The target is a bacterial AMP-binding enzyme C-terminal domain-containing protein.

Target sequence: MKRNCMITSEEWLEHPGSVGRSVPPFTAKILDEAGQPVPANTEGQLYFEDATGRGVVYHNDPEKSAAAHIAPGVFTLGEIAYMDEDGYVYITDRFSDMIVSGGVNIYPAEAEQVLIDHPDILDVACIGIPHPEMGEELKAMVILKDNREDAEAAAIIAFCRSKLSHYKCPRTVDFVDDLGRNTMGKINKRKLRAPFWEGHTD

Starting nanobody, numbered sequentially along the chain: EVQLQASGGGLVQAGGSLRLSCAASRSLSRFLIMGWYRQAPGKQRELVASISSFGLIYYPDSVKGRFAISRDNAENTVYLQMNSLKPEDTAVYYCNTFRGVDDIFWGQGTQVTVSS

Here is the predicted structure of the unmutated complex.
């Protein structure tokens, strides 16, 4: 599979956390839920357009190769991202980790980016858990900073609601010791949410 | 893990119409791309229609203007309306869903036969 984006070590120092800029013949696009380009620094669905029309090809699997495309050469890997003014791409969520509450799509990173600024929070991951009427609700899994044992879920939720629309904020908060970050700093959210989904259709 | 049930195939005279249905075991909002493909004997499976989560629709030239893909979120079903059918449209038709490189699901096929 060809590289869709590239970043040098020097670029990464100036753009930490980026996967780089798209490399010809690929063009990265960040699209909203209506399929329209979003402004710089706005999250959306990451798509690639390959000018050659080949797109992504899986060895000896033409059916898998076709399934990733919405048109010849236009494909996605199932990622949510934003692009800065210089064209650097930052992957923030996986599409499969999107929370659907009452038919409304919620991307975990929106709440996470607000909550990480809370003075008592060391680390946070937002996940979707079952809700009998809404399908899912947003739960924040929070690691507290040392000496913050008296932090309350209600105060954390209120902090989020002061900065973000209420439907995008957690309905519940669990305090945990570990989020299961790997050596790359990534969380396997499927694993994190799995205990809440036992006995449910995800 | 996702189950897709394709139906609506059959025998139809040239110039006729059929409507295929693909019922999903999960909400359609969970998928980035849903597609209809066909495979005639001795040929590679080919895309005939796709619809993205945001409603972007694609048709290859061979079916453009004759086929229409749509979805019904309340019924978790994607449809393929096939009009002005030709004998060369004869194939087994398959639907699929995509939500990531390791989350691609295919339904069983439904036979469409167009008599001349």
């Amino acid at each position: 599979m060809k590289r869709n984006c590239m970043i040098t070590s020097e670029e990464w120092l100036e753009h930490p956390g980026s996967v780089g800029r798209s490399v010809p013949p690929f063009t990265a696009k960040i699209l909203d839920e209506a399929g329209q380009p979003v402004p710089a620094n706005t999250e959306g669905q990451l798509y690639f357009e390959d000018a050659t029309g080949r797109g992504v090809v899986y060895h000896n699997d033409p059916e898998k190769s076709a399934a990733a495309h919405i048109a010849p050469g236009v494909f996605t890997l199932g990622e949510i991202a934003y692009m800065d003014e210089d064209g650097y791409v930052y992957i923030t969520d996986r599409f499969s980790d999107m929370i659907v509450s009452g038919g409304v799509n919620i991307y975990p990173a929106e709440a996470e980016q607000v909550l990480i600024d809370h003075p008592d929070i060391l680390d946070v991951a937002c996940i979707g858990i079952p809700h009998p009427e809404m399908g899912e609700e947003l739960k924040a899994m929070v690691i507290l900073k040392d000496n913050r044992e008296d932090a309350e879920a209600a105060a954390i939720i209120a902090f989020c609601r002061s900065k973000l629309s209420h439907y995008k904020c957690p309905r519940t908060v669990d305090f945990v010791d570990d989020l299961g970050r790997n050596t790359m700093g990534k969380i396997n959210k499927r694993k994190l949410r799995a205990p809440f989904w036992e006995g449910h259709t995800d | 893990e996702v189950q897709l049930q394709a139906s609506g195939g059959g025998l139809v005279q040239a110039g006729g119409s059929l409507r295929l249905s693909c019922a999903a075991s999960r909400s359609l909002s969970r998928f980035l791309i849903m597609g209809w493909y066909r495979q005639a004997p001795g040929k590679q499976r080919e895309l005939v229609a796709s619809i993205s989560s945001f409603g972007l629709i694609y048709y290859p030239d061979s079916v453009k203007g004759r086929f229409a893909i749509s979805r019904d979120n309340a019924e978790n079903t994607v449809y393929l309306q096939m009009n002005s059918l030709k004998p060369e449209d004869t194939a087994v038709y398959y639907c699929n869903t995509f939500r990531g490189v390791d989350d691609i699901f295919w339904g069983q096929g439904t036979q469409v036969t167009v008599s001349s």

Every structure and binding outcome here is a computed prediction, and none has been measured in an experiment.

Problem: In the binder's CDR3, Phe98 rests on target Ala67, Ala68 and Thr76, while Arg99 lies against target Phe95, near the like-charged Arg190. After Phe98Ser and Arg99Gly, how well does this mutant bind?

Solution: Probably less well than before. Ser98 only grazes Ala67, Gly99 skims target Phe95 and Ser96, and binder Asp103 loses its salt bridge to Arg190. Losing the aromatic ring may be costly, though the edits are not separated here. The starting design remains the running best.

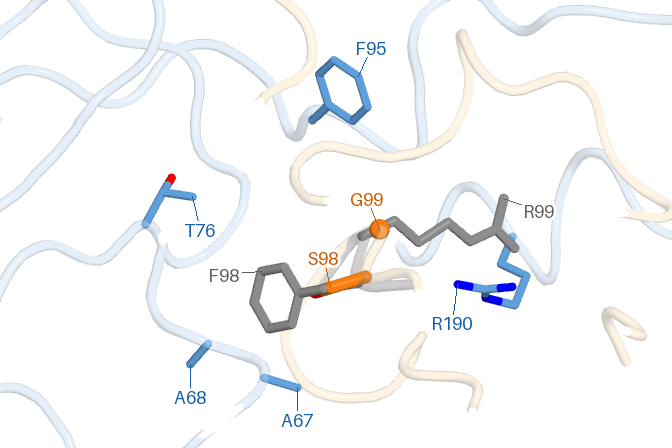
Phe98Ser and Arg99Gly near target Ala67, Ala68, Thr76, Phe95 and Arg190, with old side chains gray, new ones orange and target residues blue. In every panel, a dashed line is a polar contact in that particular model; the text follows the consensus of the predictions, so the two can differ.

Problem: Binder Leu32 in CDR1 touches target Phe95, and Ile104 in CDR3 touches target Lys64 and Ala67. Claim: the Leu32Gln, Ile104Ala mutant and the running best bind about equally. True or false?

Solution: False; the mutant is predicted to bind worse. Gln32 hydrogen-bonds to target Gln45 and Thr76, but Ala104 hardly reaches Ala67. The new polar bonds may not repay the hydrophobic surface that the two edits remove.

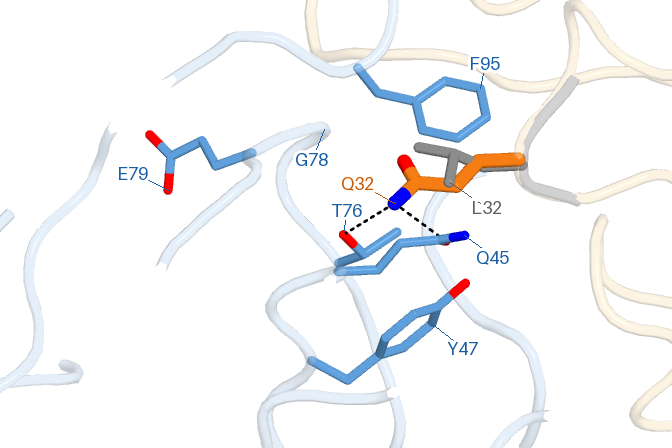
Leu32Gln beside target Gln45, Thr76 and Phe95.

Problem: Binder Arg30 in CDR1 forms a salt bridge with target Glu136, and Ser50 in CDR2 hydrogen-bonds to the backbone of target Ile70. Does the Arg30Phe, Ser50Asp mutant retain less affinity than the running best?

Solution: No, it is predicted to retain about the same. Both interactions give way to glancing contacts, while binder Arg99 gains a hydrogen bond to the backbone of target Ser96, which may compensate. Neither edit is kept.

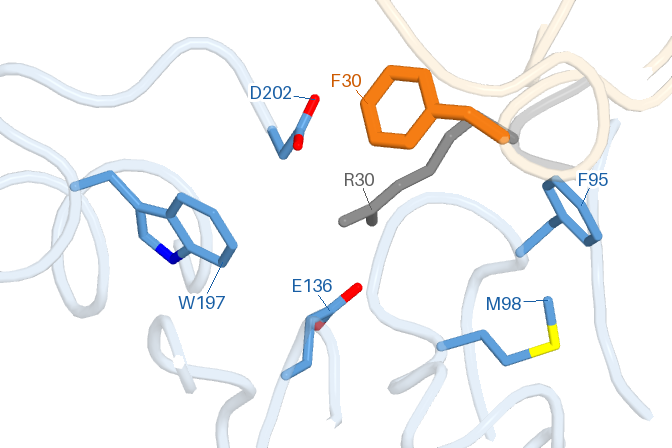
Arg30Phe near target Phe95, Met98 and Glu136.

Problem: Binder Tyr58 in CDR2 lies on target Ala71 and Pro72, and Gly100 in CDR3 brushes target Leu77. Are Tyr58Ile and Gly100Pro tolerated without loss of affinity?

Solution: No, predicted affinity falls sharply. The mutant cannot be placed on the target reliably, so there are no contacts to interpret. Proline may forbid a loop shape that glycine allows, but either edit could be responsible.

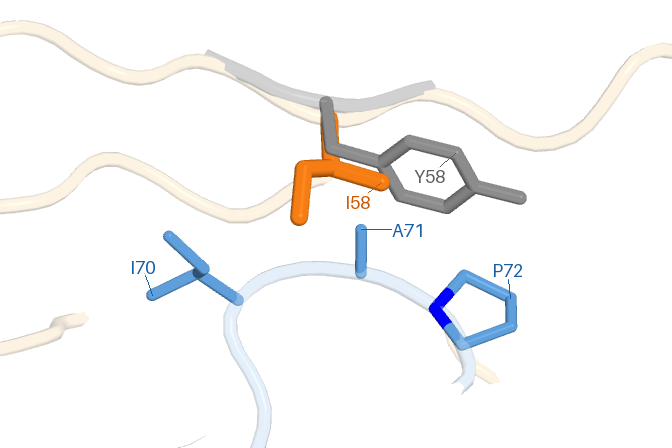
Tyr58Ile by target Ile70, Ala71 and Pro72, with the mutant laid onto the earlier design's pose.

Problem: Binder Arg30 pairs with target Glu136, and Arg99 touches target Phe95 near Arg190. What do Arg30Leu and Arg99Gly do to recognition of the target?

Solution: Predicted recognition improves, and this mutant becomes the running best. Leu30 only grazes Phe95, while Gly99 sits lightly against target Gly78, Phe95 and Ser96. Removing a positive charge near Arg190 may outweigh the lost salt bridge. The glycine also appears in the weaker first mutant, which casts suspicion on Phe98Ser there.

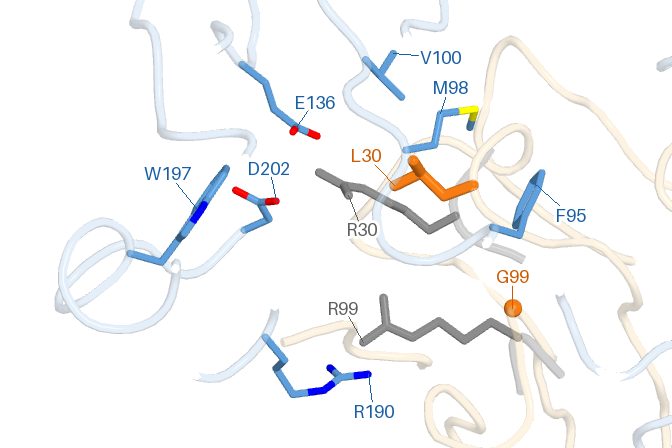
Arg30Leu and Arg99Gly near target Phe95, Glu136 and Arg190.

Problem: Binder Ser29 in CDR1 makes faint contact with target Phe95 and Met98. Would Ser29Lys make the binder better?

Solution: Probably not; it looks unchanged. Lys29 additionally brushes target Gly103 but finds no charged partner, suggesting a peripheral position. Serine stays.

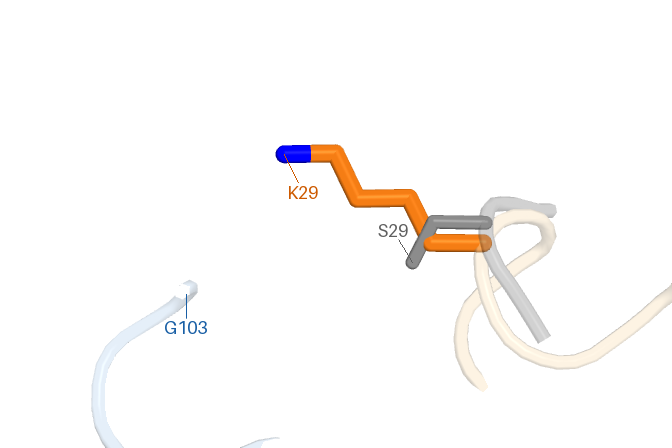
Ser29Lys near target Gly103.

Problem: Binder Asp103 in CDR3 hydrogen-bonds to target Ser96 and forms a salt bridge with target Arg190. After Asp103Glu, how well does this mutant bind?

Solution: Probably about as well as before. Glu103 loses the hydrogen bond but keeps the salt bridge and still touches Ser96, so either acid seems to serve. Aspartate stays.

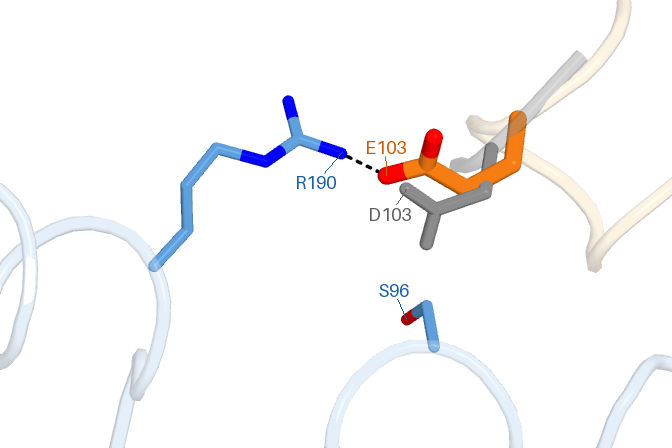
Asp103Glu with target Ser96 and Arg190.

Problem: In the binder's CDR3, Asn96 skims target Ala67, and Gly99 skims target Gly78, Phe95 and Ser96. Claim: the Asn96Trp, Gly99Ile mutant and the running best bind about equally. True or false?

Solution: False; predicted binding is far worse. Trp96 presses on Ala67 and Ile99 on Ser96, but binder Ile33 loses target Ala68, and binder Asp103 loses its hydrogen bond to Ser96. Bulk at either position may push neighbouring residues out of place.

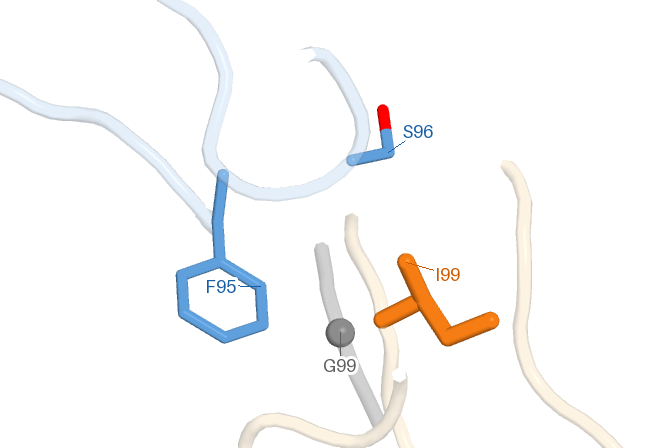
Gly99Ile beside target Phe95 and Ser96.

Problem: Binder Tyr58 covers target Ala71 and Pro72. Does the Tyr58Asn mutant retain less affinity than the running best?

Solution: No, it is predicted to hold more, and it becomes the running best. Asn58 keeps Ala71 and lets go of Pro72. The contacts do not explain the gain, though a smaller polar side chain may sit more comfortably against this target loop.

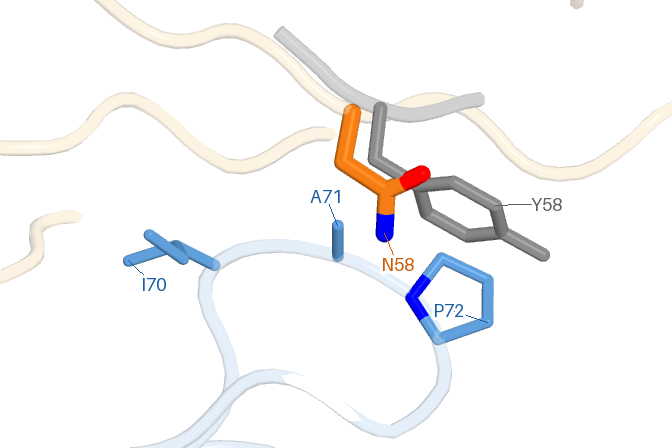
Tyr58Asn beside target Ile70, Ala71 and Pro72.

Problem: Binder Leu30 grazes target Phe95 and Val100, while Phe54 in CDR2 nestles among target Leu31, Ala34, Gly35, Tyr47 and Ile70. Are Leu30Met and Phe54Leu tolerated without loss of affinity?

Solution: No, much of the predicted affinity is lost. Met30 remains marginal, and Leu54 gains target Glu33 but gives up Ala34 and Ile70. A flat ring probably fills this patch better, although the methionine could share the blame.

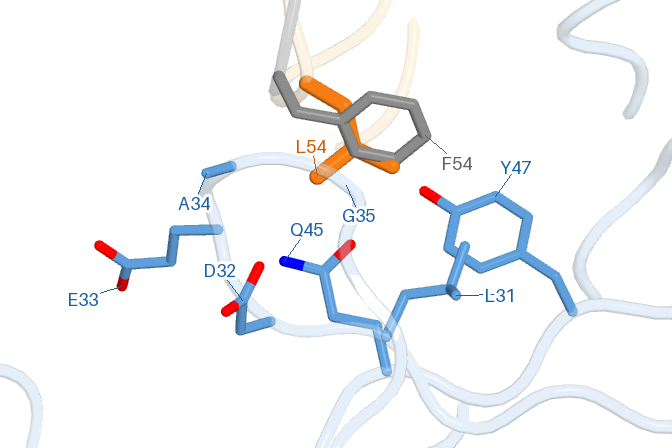
Phe54Leu among target Leu31, Glu33, Ala34, Gly35 and Tyr47.

Problem: Binder Ile57 in CDR2 has no consistent contact with the target. How does Ile57Thr affect recognition?

Solution: Predicted recognition is essentially the same. Thr57 only just reaches target Ile70, so this side chain probably contributes little. Isoleucine stays.

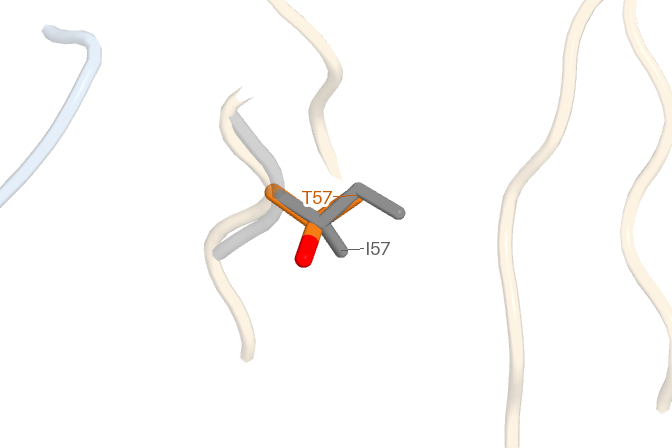
Ile57Thr, with no target residue close enough to be drawn.

Problem: Binder Asn58 rests against target Ala71. Would Asn58Val make the binder better?

Solution: Probably not; it looks worse, so asparagine stays. Val58 makes only faint contact with target Ile70 and Ala71. Like the isoleucine tried earlier, valine is nonpolar and branches next to the backbone, which may suit this spot poorly.

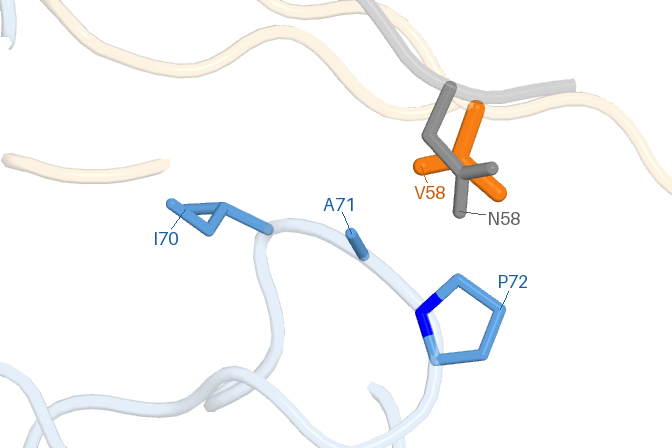
Asn58Val near target Ile70, Ala71 and Pro72.

Problem: Binder Leu56 in CDR2 leans on target Ile70. After Leu56Phe, how well does this mutant bind?

Solution: Probably less well than before. Phe56 still meets Ile70, and binder Val101 even gains contacts with target Tyr58 and Lys64. The contacts leave the loss unexplained; perhaps the ring fits Ile70 less neatly.

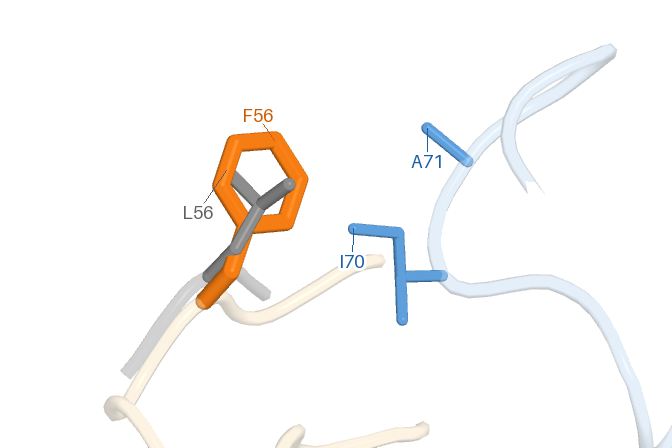
Leu56Phe beside target Ile70 and Ala71.

Problem: Binder Leu30 lightly touches target Phe95 and Val100. Claim: the Leu30Arg mutant and the running best bind about equally. True or false?

Solution: False; the mutant is predicted to bind better and becomes the running best. The restored Arg30 forms a salt bridge with target Glu136, lies along Val100 and hydrogen-bonds to the backbone of target Ser96 and Met98. Leucine cannot make these polar bonds, which suggests that the earlier paired gain came from Arg99Gly.

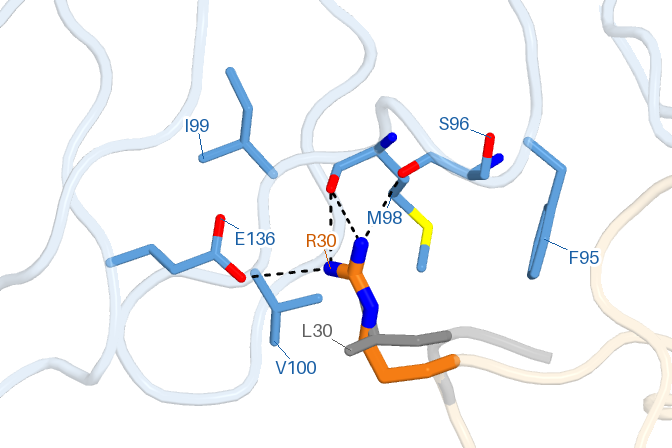
Leu30Arg with target Ser96, Met98, Val100 and Glu136.

Problem: Binder Ile104 sits against target Lys64. Does the Ile104Leu mutant retain less affinity than the running best?

Solution: No, predicted affinity is about the same. Leu104 touches both Lys64 and Ala67, so this target helix seems to accept either medium-sized hydrophobic residue. Isoleucine stays.

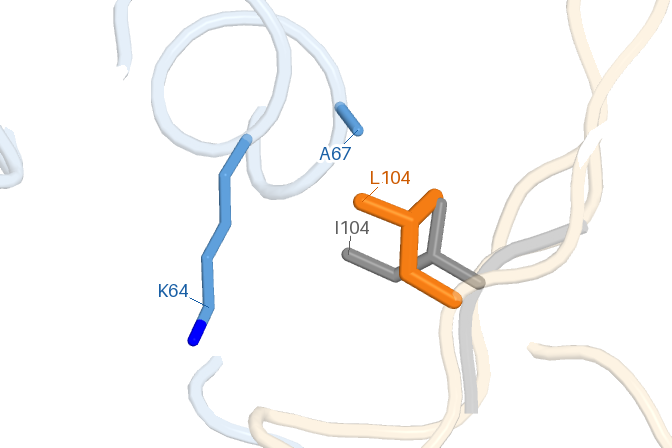
Ile104Leu against target Lys64 and Ala67.

Problem: Binder Ile33 in CDR1 contacts target Ala68, His69 and Ile70. Is Ile33Glu tolerated without loss of affinity?

Solution: No, predicted affinity drops. Of those three partners, the glutamate keeps only Ile70, although binder Asn58 gains a hydrogen bond to that residue's backbone. An unpaired charge is probably a poor match for this largely nonpolar patch.

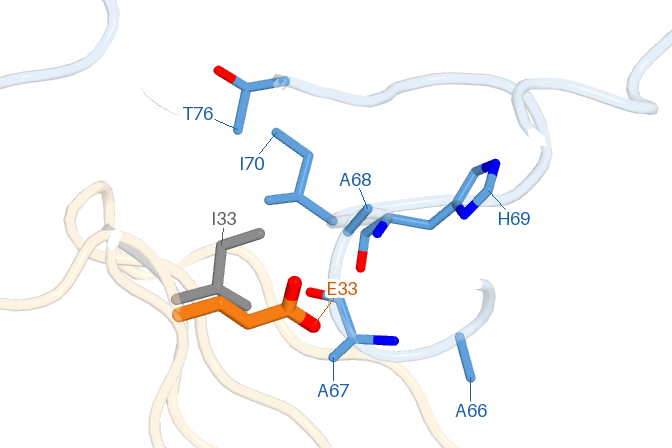
Ile33Glu near target Ala68, His69 and Ile70.

Problem: Binder Leu32 fits against target Gln45 and Phe95. What does Leu32Phe do to recognition?

Solution: Predicted recognition suffers badly. Phe32 adds contacts with target Thr76 and Gly78, yet Tyr37 in the binder's framework loses target Ala66. The ring may be too large and shift the binder, so touching more residues need not mean a better fit.

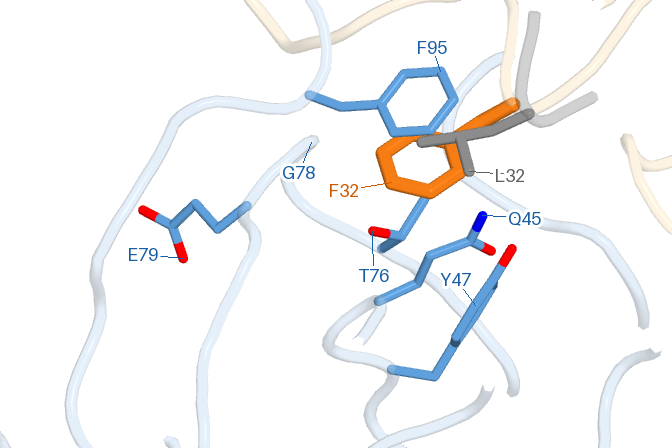
Leu32Phe among target Gln45, Thr76, Gly78 and Phe95.

Problem: Binder Gly100 brushes target Leu77 and Gly78. Would Gly100Lys make the binder better?

Solution: Probably not; it looks far worse. Lys100 brings a positive charge close to target Arg94, and binder Asp103 slips off target Ser96. Repulsion is a likely contributor, and the earlier proline mutant hints that the loop may also need glycine's flexibility or small size.

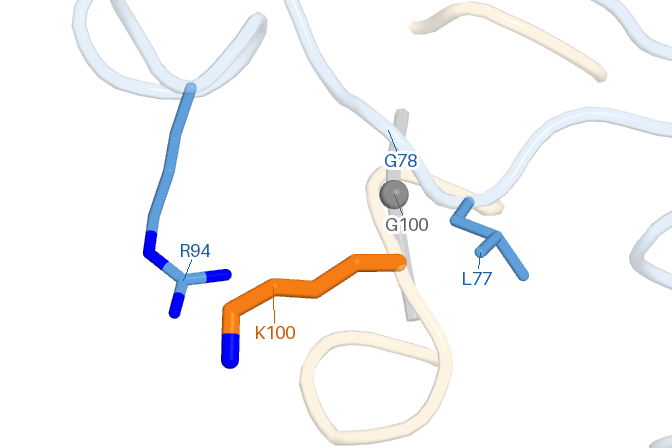
Gly100Lys near target Leu77, Gly78 and Arg94.

The best design overall differs from the start by just Tyr58Asn and Arg99Gly. It is predicted to bind far better, with a confidently modelled interface.

Final sequence: EVQLQASGGGLVQAGGSLRLSCAASRSLSRFLIMGWYRQAPGKQRELVASISSFGLINYPDSVKGRFAISRDNAENTVYLQMNSLKPEDTAVYYCNTFGGVDDIFWGQGTQVTVSS

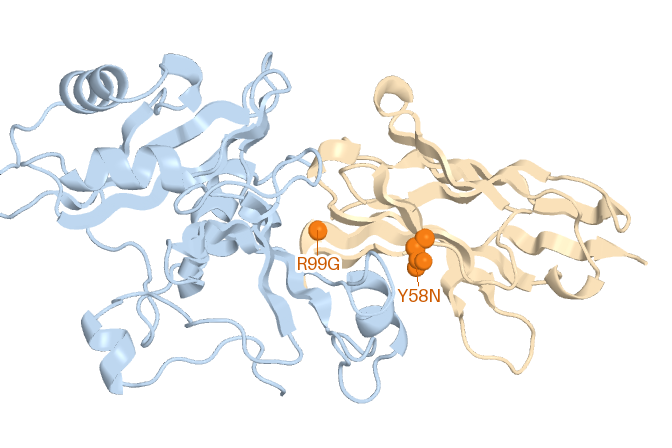
The whole final complex, with the target pale blue, the binder pale orange and the side chains that differ from the start as orange spheres.

The predictions favor well-fitted hydrophobic side chains across this target: binder Leu32 against target Phe95, and binder Ile33 and Leu56 around target Ile70. Paired edits also suggest keeping aromatic rings at binder 54, by target Leu31 and Tyr47, and at binder 98, over target Ala67, Ala68 and Thr76. Binder 104 takes isoleucine or leucine. Framework Tyr37, Arg45 and Trp106, never varied, meet the target helix at Glu63 and Ala66.

Among polar residues, the predictions favor arginine at binder 30, facing target Glu136, asparagine at binder 58, and either acid at binder 103, near target Ser96. Glycine is preferred at binder 99 and 100, where positive charges would approach target Arg190 and Arg94. The other changes to avoid are rings at binder 32 or 56, an acid at 33, and valine at 58.